A binder for this site on profilin from Sordariomycetes had to cover hydrophobic and aromatic side chains spread over helices, strands and loops, while satisfying the polar groups that lay among them. Each variant of the starting nanobody described here was made from the baseline, the best design up to that point, and compared with it. All structures and changes in binding came from computational evaluation of predicted interfaces, and none was measured.

Target sequence: MSLVASGNVDKGAIISAAGDSAWATTSGFTISAPEMKNIADIVNGTQAAIDKAHAEGIHVAGERFVVARIDEGNIYGRQGRSGVVISKSKQAILVGHHNETQQPGNTTKTVEGLKDYLVGQGY

Starting nanobody: QVQLVESGGGLVQSGDSLRLSCTASGRITGVILRGWYRQAPGKRRELVADIFVPGATNYADSVKGRFTISRDNTKDTVYLQMNSLKPEDTAVYYCNAGNLLYGLEYWGKGTQVTVSS

Computed backbone of the complex, before any changes:
């Protein structure tokens, strides 16, 4: 079970649910401290962050994504034909990016599947 | 190349304690989940306990309250303290380290634990 080995995620990261630490990232996919905090605020339900994300989009690893949807613990963003899927477990936030050759639905299934695996382990 | 080396197995009597150690040789990057599995003869390998990077732990129901997983990051070592051992704990115990980003898994060669009645 993994993000990148699935073939549905070309770049990814695993960060703390509090948004204060990056535990693993693919090369060149550095999510900055302000980006991590904003992502955490959104997935943890901070309404001001959610509103701003809908109004202005979000930044992930220096790139801006338009928010297609935010629901409980998930963010779905788009940048042209590429995009990002973000899903929170109890302990972690999973970030998966897909390029234009990858299907967004498969990326979603992969990221949320790994989140479900962690949740099933109590993480 | 990363190698995981288990130690601390052996033959003990029911009610005894053992402490297993699993030390990583080489650099483990991106590993966020470390754990212990066991396999008894004729049975599938089963999760015993694992530990997540921030320190959260998870245990199989059969060992809760008796086993404790912990880690020492300065030594790249994960421990399994096994108290109140029972004959049904007899198995080969394997340590594992998982990189969930890339799907890399590392396994030790295993250490035998035998609990006599």

Residues were numbered sequentially along each chain, without an antibody numbering scheme, and all mutations were in the nanobody.

The first variant combined F52V, N58V and G103F. In CDR2, F52 had rested against target W23, Q91, A92, L118 and Y123, and N58 had hydrogen-bonded to target Q121 and, through its backbone, Y123. G103 in CDR3 had only grazed target M1 and S2. The combination was predicted to be severely damaging. No reliable pose emerged, though losing a well-surrounded ring and a polar partner together offered a plausible explanation.

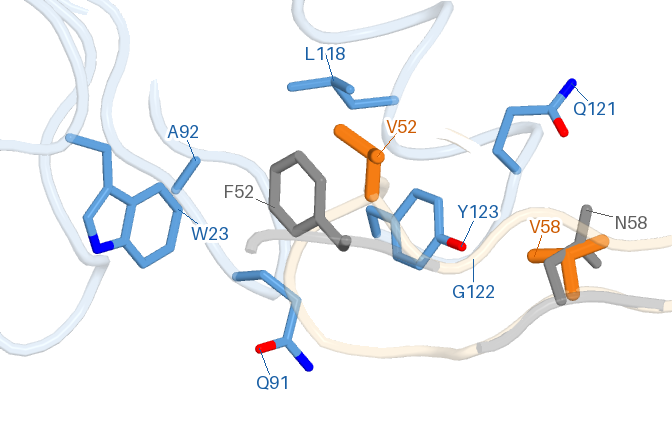
F52V and N58V laid onto the earlier pose near target W23, Q121 and Y123, with old side chains gray, new ones orange and target residues blue. Each close-up shows one of several predicted models, with close polar atoms joined by dashes; the text counts only contacts that most of the models share.

L100I, L101R and Y102F altered the CDR3 stretch whose backbone paired with target L3 and V4. L100 had touched target L114, L101 target G12, A13 and A24 to T26, and Y102 target V4 and T26. A large reduction in affinity was expected, and the variant could not be placed with confidence. Arginine may have been too long and too charged for the enclosed site of L101.

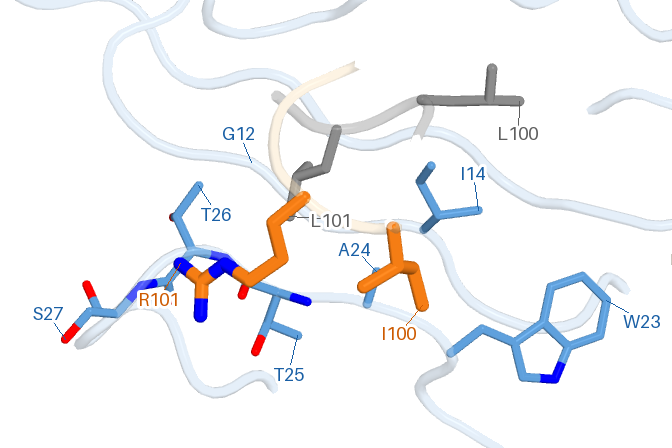
L101R and L100I laid onto the earlier pose near target G12, I14 and A24 to T26.

G30N, L33Y and Y102H came next. In CDR1, G30 had brushed target A24 and L33 had leaned on target Y123, while Y102 had covered target V4 and T26. This set was predicted to be highly damaging. Without a dependable pose, the responsible mutation could not be identified.

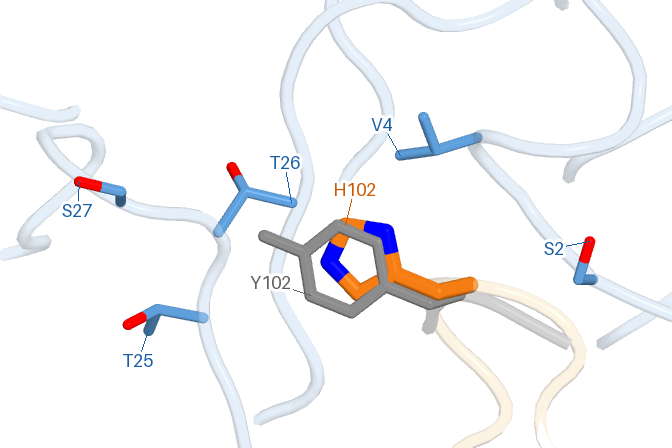
Y102H beside target S2, V4 and T26.

F52K, P54Q and Y102Q replaced the ring between target W23 and Y123, a proline against target W23, and the ring over target V4. Affinity was expected to fall sharply. The binding geometry was uncertain, but flexible polar side chains probably made poor substitutes on these largely nonpolar surfaces.

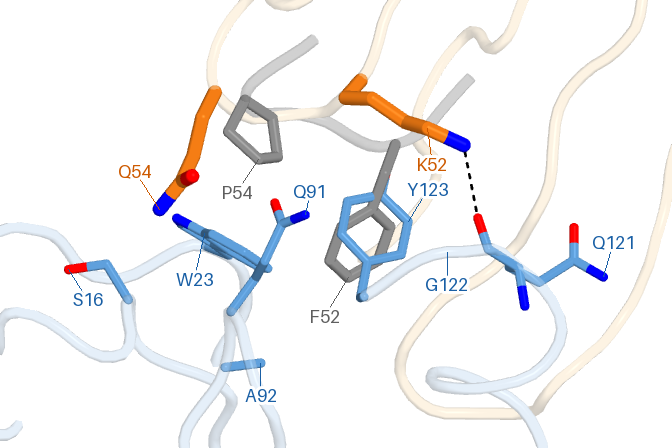
F52K and P54Q near target W23, Q91 and Y123.

A56V and G103L enlarged two small residues. A56 had touched target Q91 and Y123, with a backbone hydrogen bond to the latter, and G103 had scarcely reached the target's N terminus. The pair was predicted to be very damaging and yielded no trustworthy pose. Crowding, or loss of the backbone freedom of glycine, may have contributed.

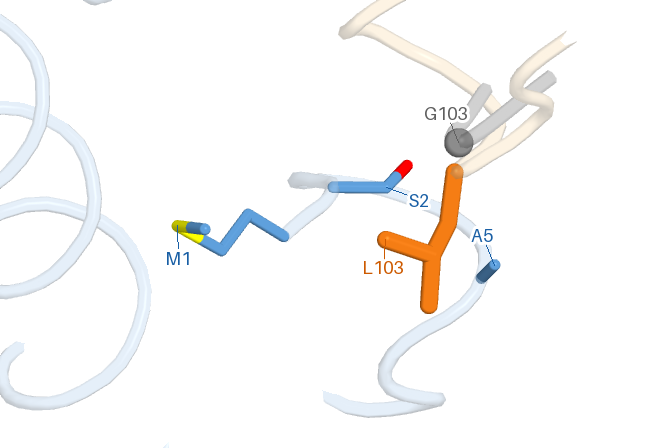
G103L near target M1, S2 and A5.

L101Y, Y102Q and G103M changed the leucine beside target G12 and A13, the tyrosine on target V4 and T26, and the nearly free glycine after them. The expected loss of affinity was large. No convincing complex formed, possibly because a tyrosine at 101 could not fit while the backbone stayed paired with the target.

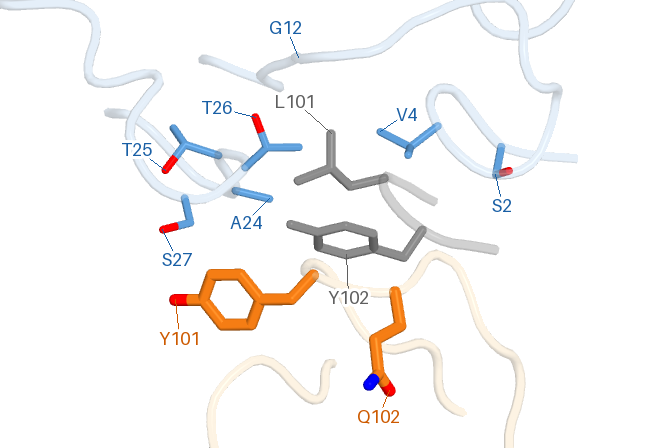
L101Y and Y102Q laid onto the earlier pose near target V4, G12 and T26.

G30N and G98R gave side chains to two glycines, the first barely reaching target A24 and the second, in CDR3, making no consistent contact. The pair was predicted to be strongly advantageous and became the baseline. N30 lay against target A24 and hydrogen-bonded to the backbone of T25, while R98 hydrogen-bonded to target Y117. Both apparently recruited unused polar partners without sacrificing an existing side chain, although their contributions were not separated. The earlier setback involving G30N therefore probably reflected its companion mutations.

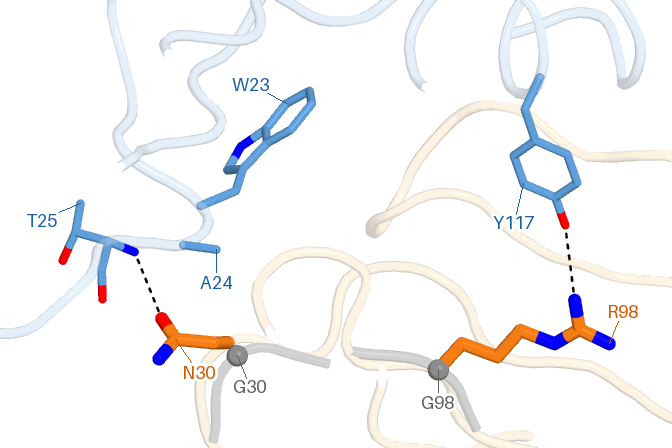
G30N and G98R with target A24, T25 and Y117.

On this baseline, L33Y, D50R and V53I were combined. L33 and D50 had both contacted target Y123, D50 through side-chain and backbone hydrogen bonds, and V53 had touched target W23. The variant was expected to reduce affinity. Y33 reached target Y117 as well as Y123, and I53 stayed on W23, but R50 bonded to target Q121 instead of Y123. Giving up the aspartate's bonds to that tyrosine probably outweighed the added packing.

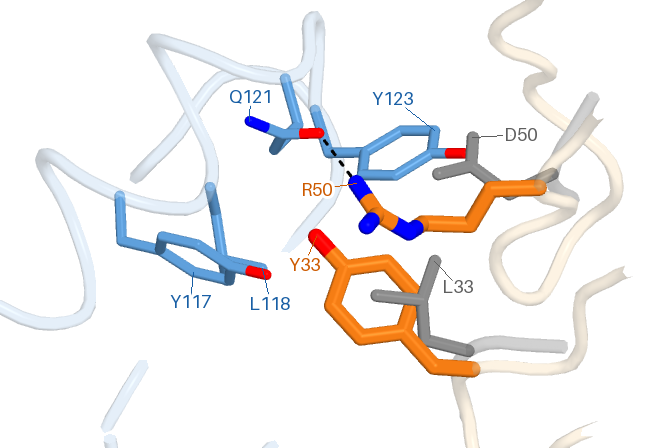
L33Y and D50R near target Y117, Q121 and Y123.

D50Y, V53S and N58I replaced the same aspartate, the valine on target W23, and an asparagine that now only skimmed target Q121 and Y123. They were predicted to be severely damaging. I58 settled against target G122 and Y123, but Y50 and S53 hardly met the target, and A56 lost its contact with Y123. The result again suggested that a short polar side chain suited position 50.

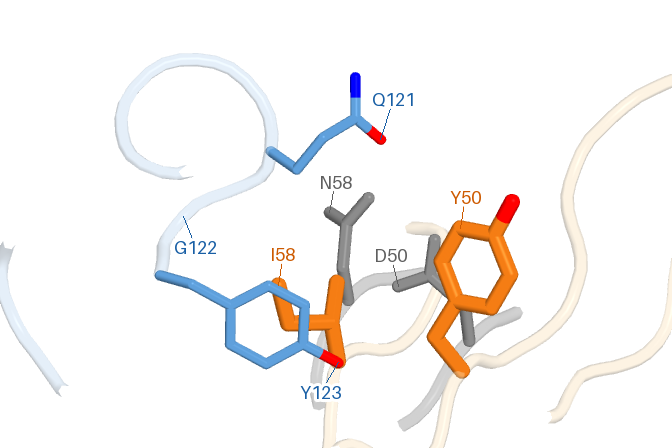
N58I and D50Y near target Q121, G122 and Y123.

A56V and G103V added branched side chains where alanine had touched target Y123 and glycine had grazed target S2. Lower affinity was expected. V56 contacted target W23 and Y123, and V103 reached target A5, but N30 lost its hold on target A24 and T25, and I32 left target W23. The extra bulk may have shifted the nanobody at the expense of CDR1.

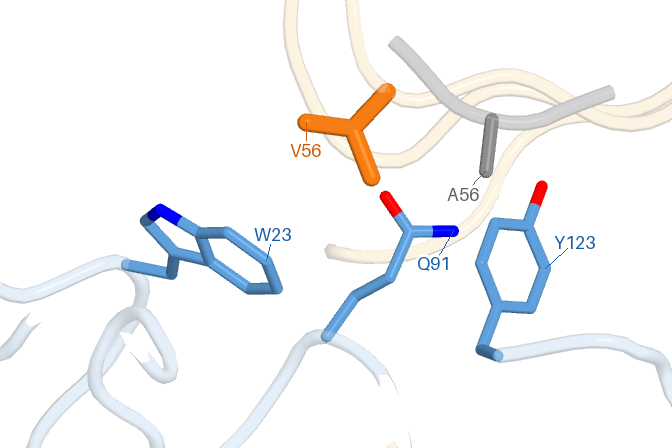
A56V among target W23, Q91 and Y123.

L33R, I51G and A56D changed three neighbors of target Y123, of which L33 and A56 had pressed against it and I51 had barely reached it. This variant was predicted to be damaging. R33 hydrogen-bonded to target Q121, as did the backbone of D56 to target Q91, yet F52, V53 and L101 lost contact with target A92, W23 and G12, respectively. The new polar bonds seemingly did not repay the looser packing.

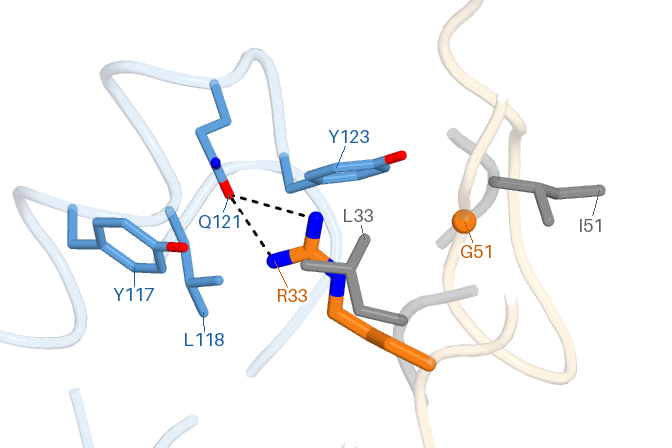
L33R and I51G near target Y117, Q121 and Y123.

F52L, V53K and P54G remodeled CDR2, where F52 had spanned target W23, Q91, A92, L118 and Y123, V53 had touched W23, and P54 no longer made steady contact. The set was expected to enhance affinity and was carried forward. L52 kept target W23, Q91 and Y123, K53 lay along W23, G54 grazed it, and L100 gained target Y117. In later models of this baseline's successor, K53 also bonded to the W23 backbone. A more flexible loop with a long lysine chain over the indole may have seated better, but no mutation could be credited alone.

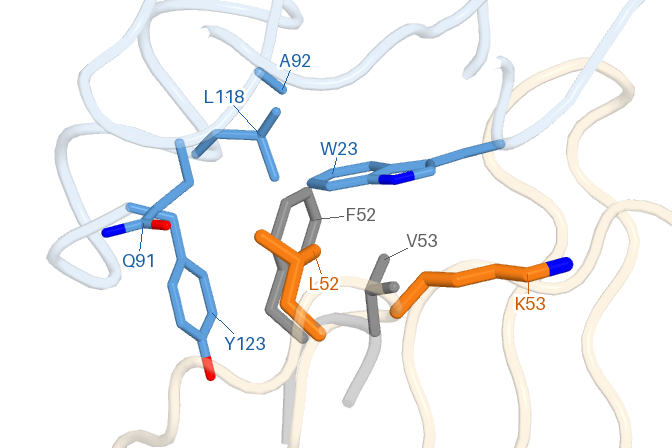
F52L and V53K with target W23, Q91 and Y123.

L33I, L100F and L101I exchanged three leucines for other hydrophobic residues. L33 had touched target Y123, L100 target L114 and Y117, and L101 target G12, A13 and A24 to T26. The exchange was predicted to be advantageous, giving a new baseline. I33 retained target Y123, F100 added target M1, and I101 fitted against target A13, I14 and A24, with the backbone bonds to L3 and V4 intact. The larger ring and the differently branched isoleucine probably matched the surface better while preserving that pairing.

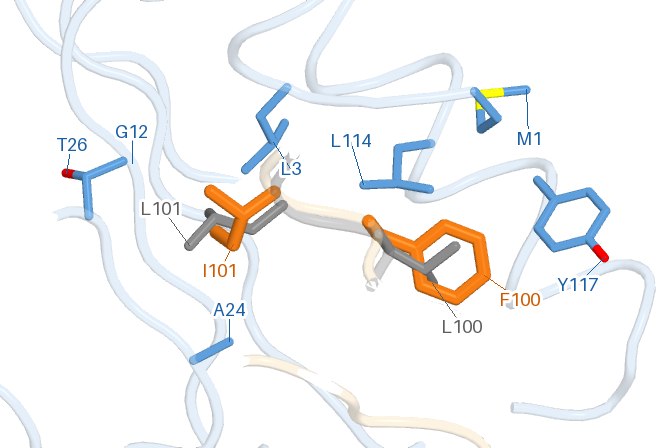
L101I and L100F with target M1, L3, A24, L114 and Y117.

L52N and K53V replaced the leucine among target W23, Q91 and Y123 and the lysine that lay on W23 and bonded to its backbone. Affinity was expected to drop steeply. N52 lost target Q91, V53 kept only the packing, and the backbone of D50 no longer bonded to target Y123. Since valine had served at 53 in earlier baselines, the polar amide between two aromatic rings was the likelier culprit.

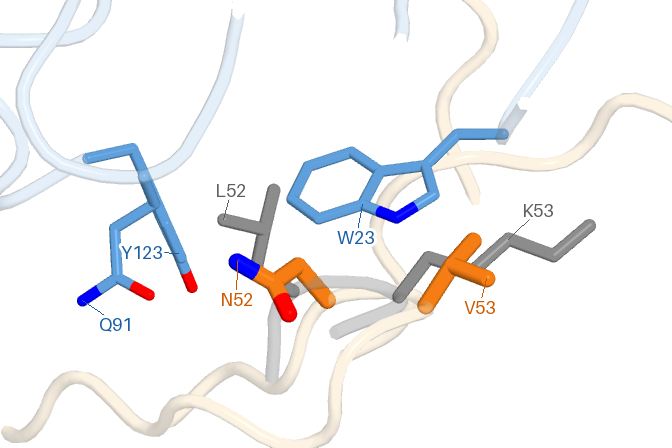
L52N and K53V with target W23, Q91 and Y123.

I51N and L52M changed a residue marginally touching target Y123 and the leucine bridging target W23 and Y123. The pair was predicted to be highly damaging. N51 hydrogen-bonded to target Q121, while M52 left its former partners and merely brushed target Y117 and Q121. The loop appeared to have moved, and either mutation could have caused this.

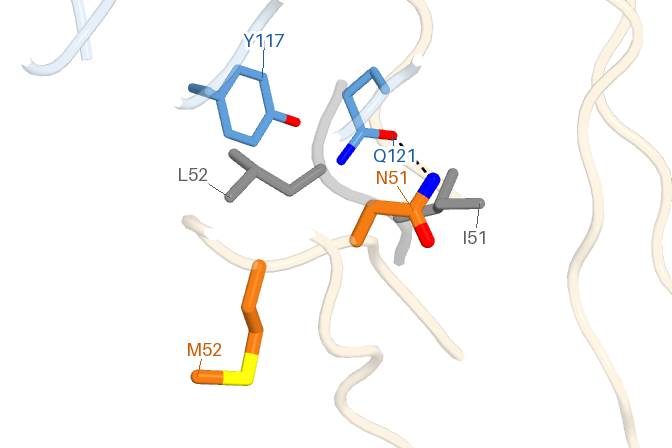
L52M and I51N near target Y117 and Q121, with the old binder laid onto the new pose.

L52A, A56K and Y102F altered that bridging leucine, the alanine on target Q91 and Y123, and the tyrosine on target V4 and T26. The variant was expected to reduce affinity. K56 and F102 kept their predecessors' partners, whereas A52 reached only target Y123. Alanine was probably too short to span the gap to target W23.

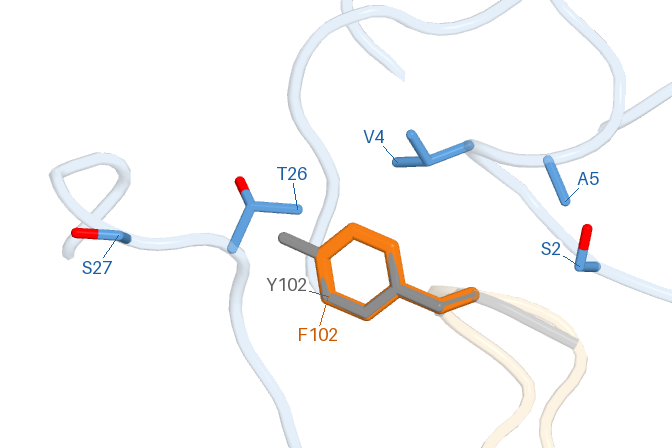
Y102F beside target V4 and T26.

L52T, F100L and I101L replaced the same leucine and reverted two CDR3 residues, F100 on target M1, L114 and Y117, and I101 on target A13, I14 and A24. The prediction was severely damaging. T52 lost target Q91, and L100 traded target M1 for L118, although L101 added target T25 and T26. Undoing part of an earlier gain while making position 52 smaller and more polar probably compounded the loss.

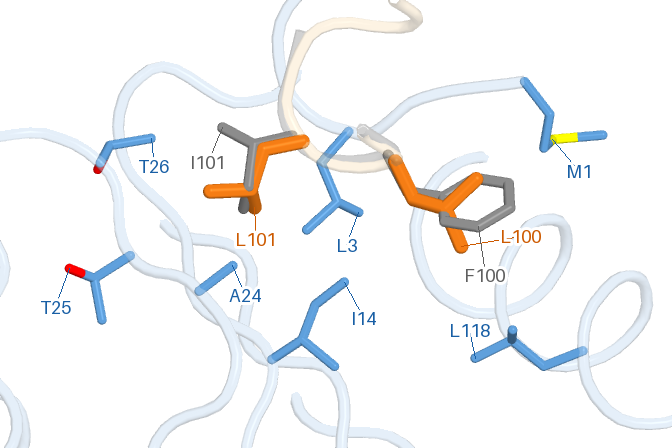
I101L and F100L with target M1, I14, A24 and L118.

L52A, N58T and Y102T changed the leucine between target W23 and Y123, the asparagine whose backbone bonded to Y123, and the ring on target V4 and T26. A large fall in affinity was expected, with no reliable pose. Trimming hydrophobic contacts in both CDR2 and CDR3 may have left too little anchorage.

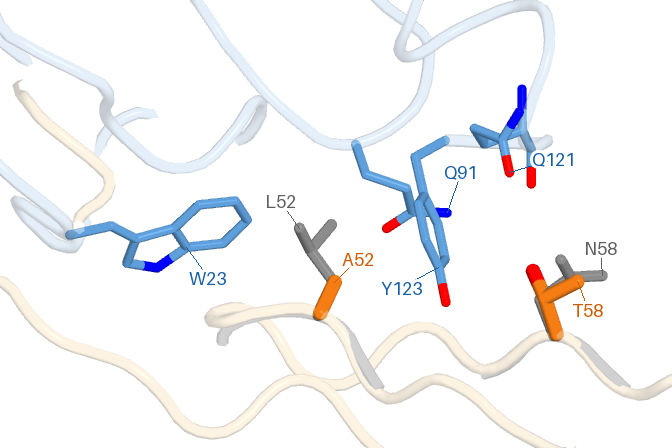
L52A and N58T laid onto the earlier pose near target W23, Q121 and Y123.

N30Y, G54R and A56W put large side chains in place of the asparagine bonded to target T25, the glycine grazing target W23, and the alanine on target Q91 and Y123. They were predicted to be very damaging. The pose was unresolved, so crowding and loss of the N30 bond remained only possible causes.

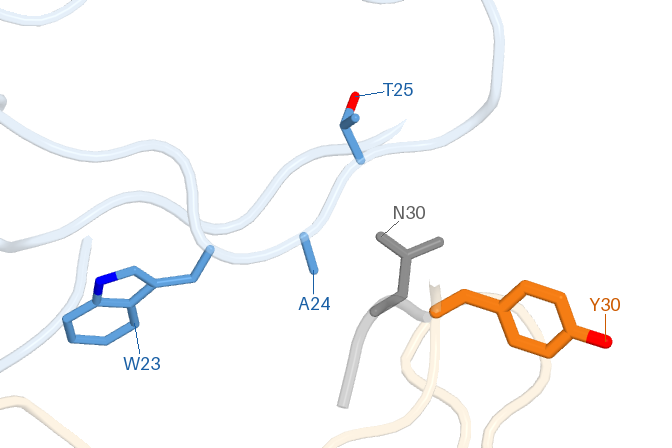
N30Y laid onto the earlier pose near target W23, A24 and T25.

The best design overall carried G30N, L33I, F52L, V53K, P54G, G98R, L100F and L101I. It had a confidently modeled interface and was expected to enhance affinity greatly relative to the start.

Final nanobody: QVQLVESGGGLVQSGDSLRLSCTASGRITNVIIRGWYRQAPGKRRELVADILKGGATNYADSVKGRFTISRDNTKDTVYLQMNSLKPEDTAVYYCNARNFIYGLEYWGKGTQVTVSS

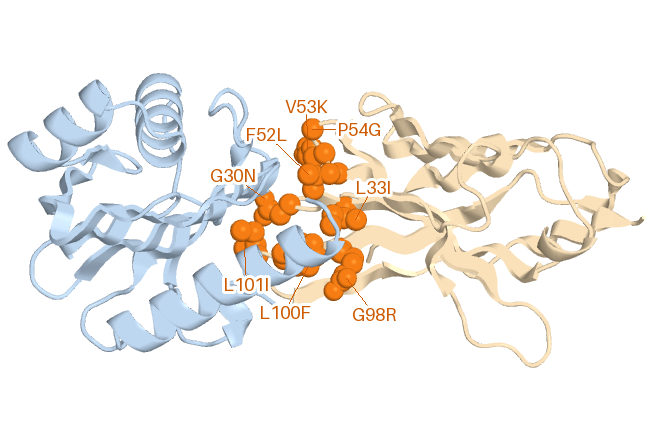
The final complex, with the target pale blue, the binder pale orange and side chains differing from the start shown as orange spheres.

The predictions favored a binder that held target W23 and Y123 while pairing its CDR3 backbone with target L3 and V4. Around the two rings, they favored aliphatic residues at binder positions 32 and 33, leucine or phenylalanine at 52, lysine at 53 beside a glycine, and aspartate at 50 to bond with Y123. In CDR3, they favored phenylalanine at 100 against target M1, L114 and Y117, isoleucine at 101 against target A13, I14 and A24, and an aromatic ring at 102. Binder N30 and R98 supplied hydrogen bonds to the target's T25 backbone and Y117. Small or polar residues at 52, replacement of D50 or N58, arginine or tyrosine at 101, and added bulk at 56 or 103 appeared only in disfavored variants. Because mutations always came in groups, these were tendencies to avoid rather than isolated effects.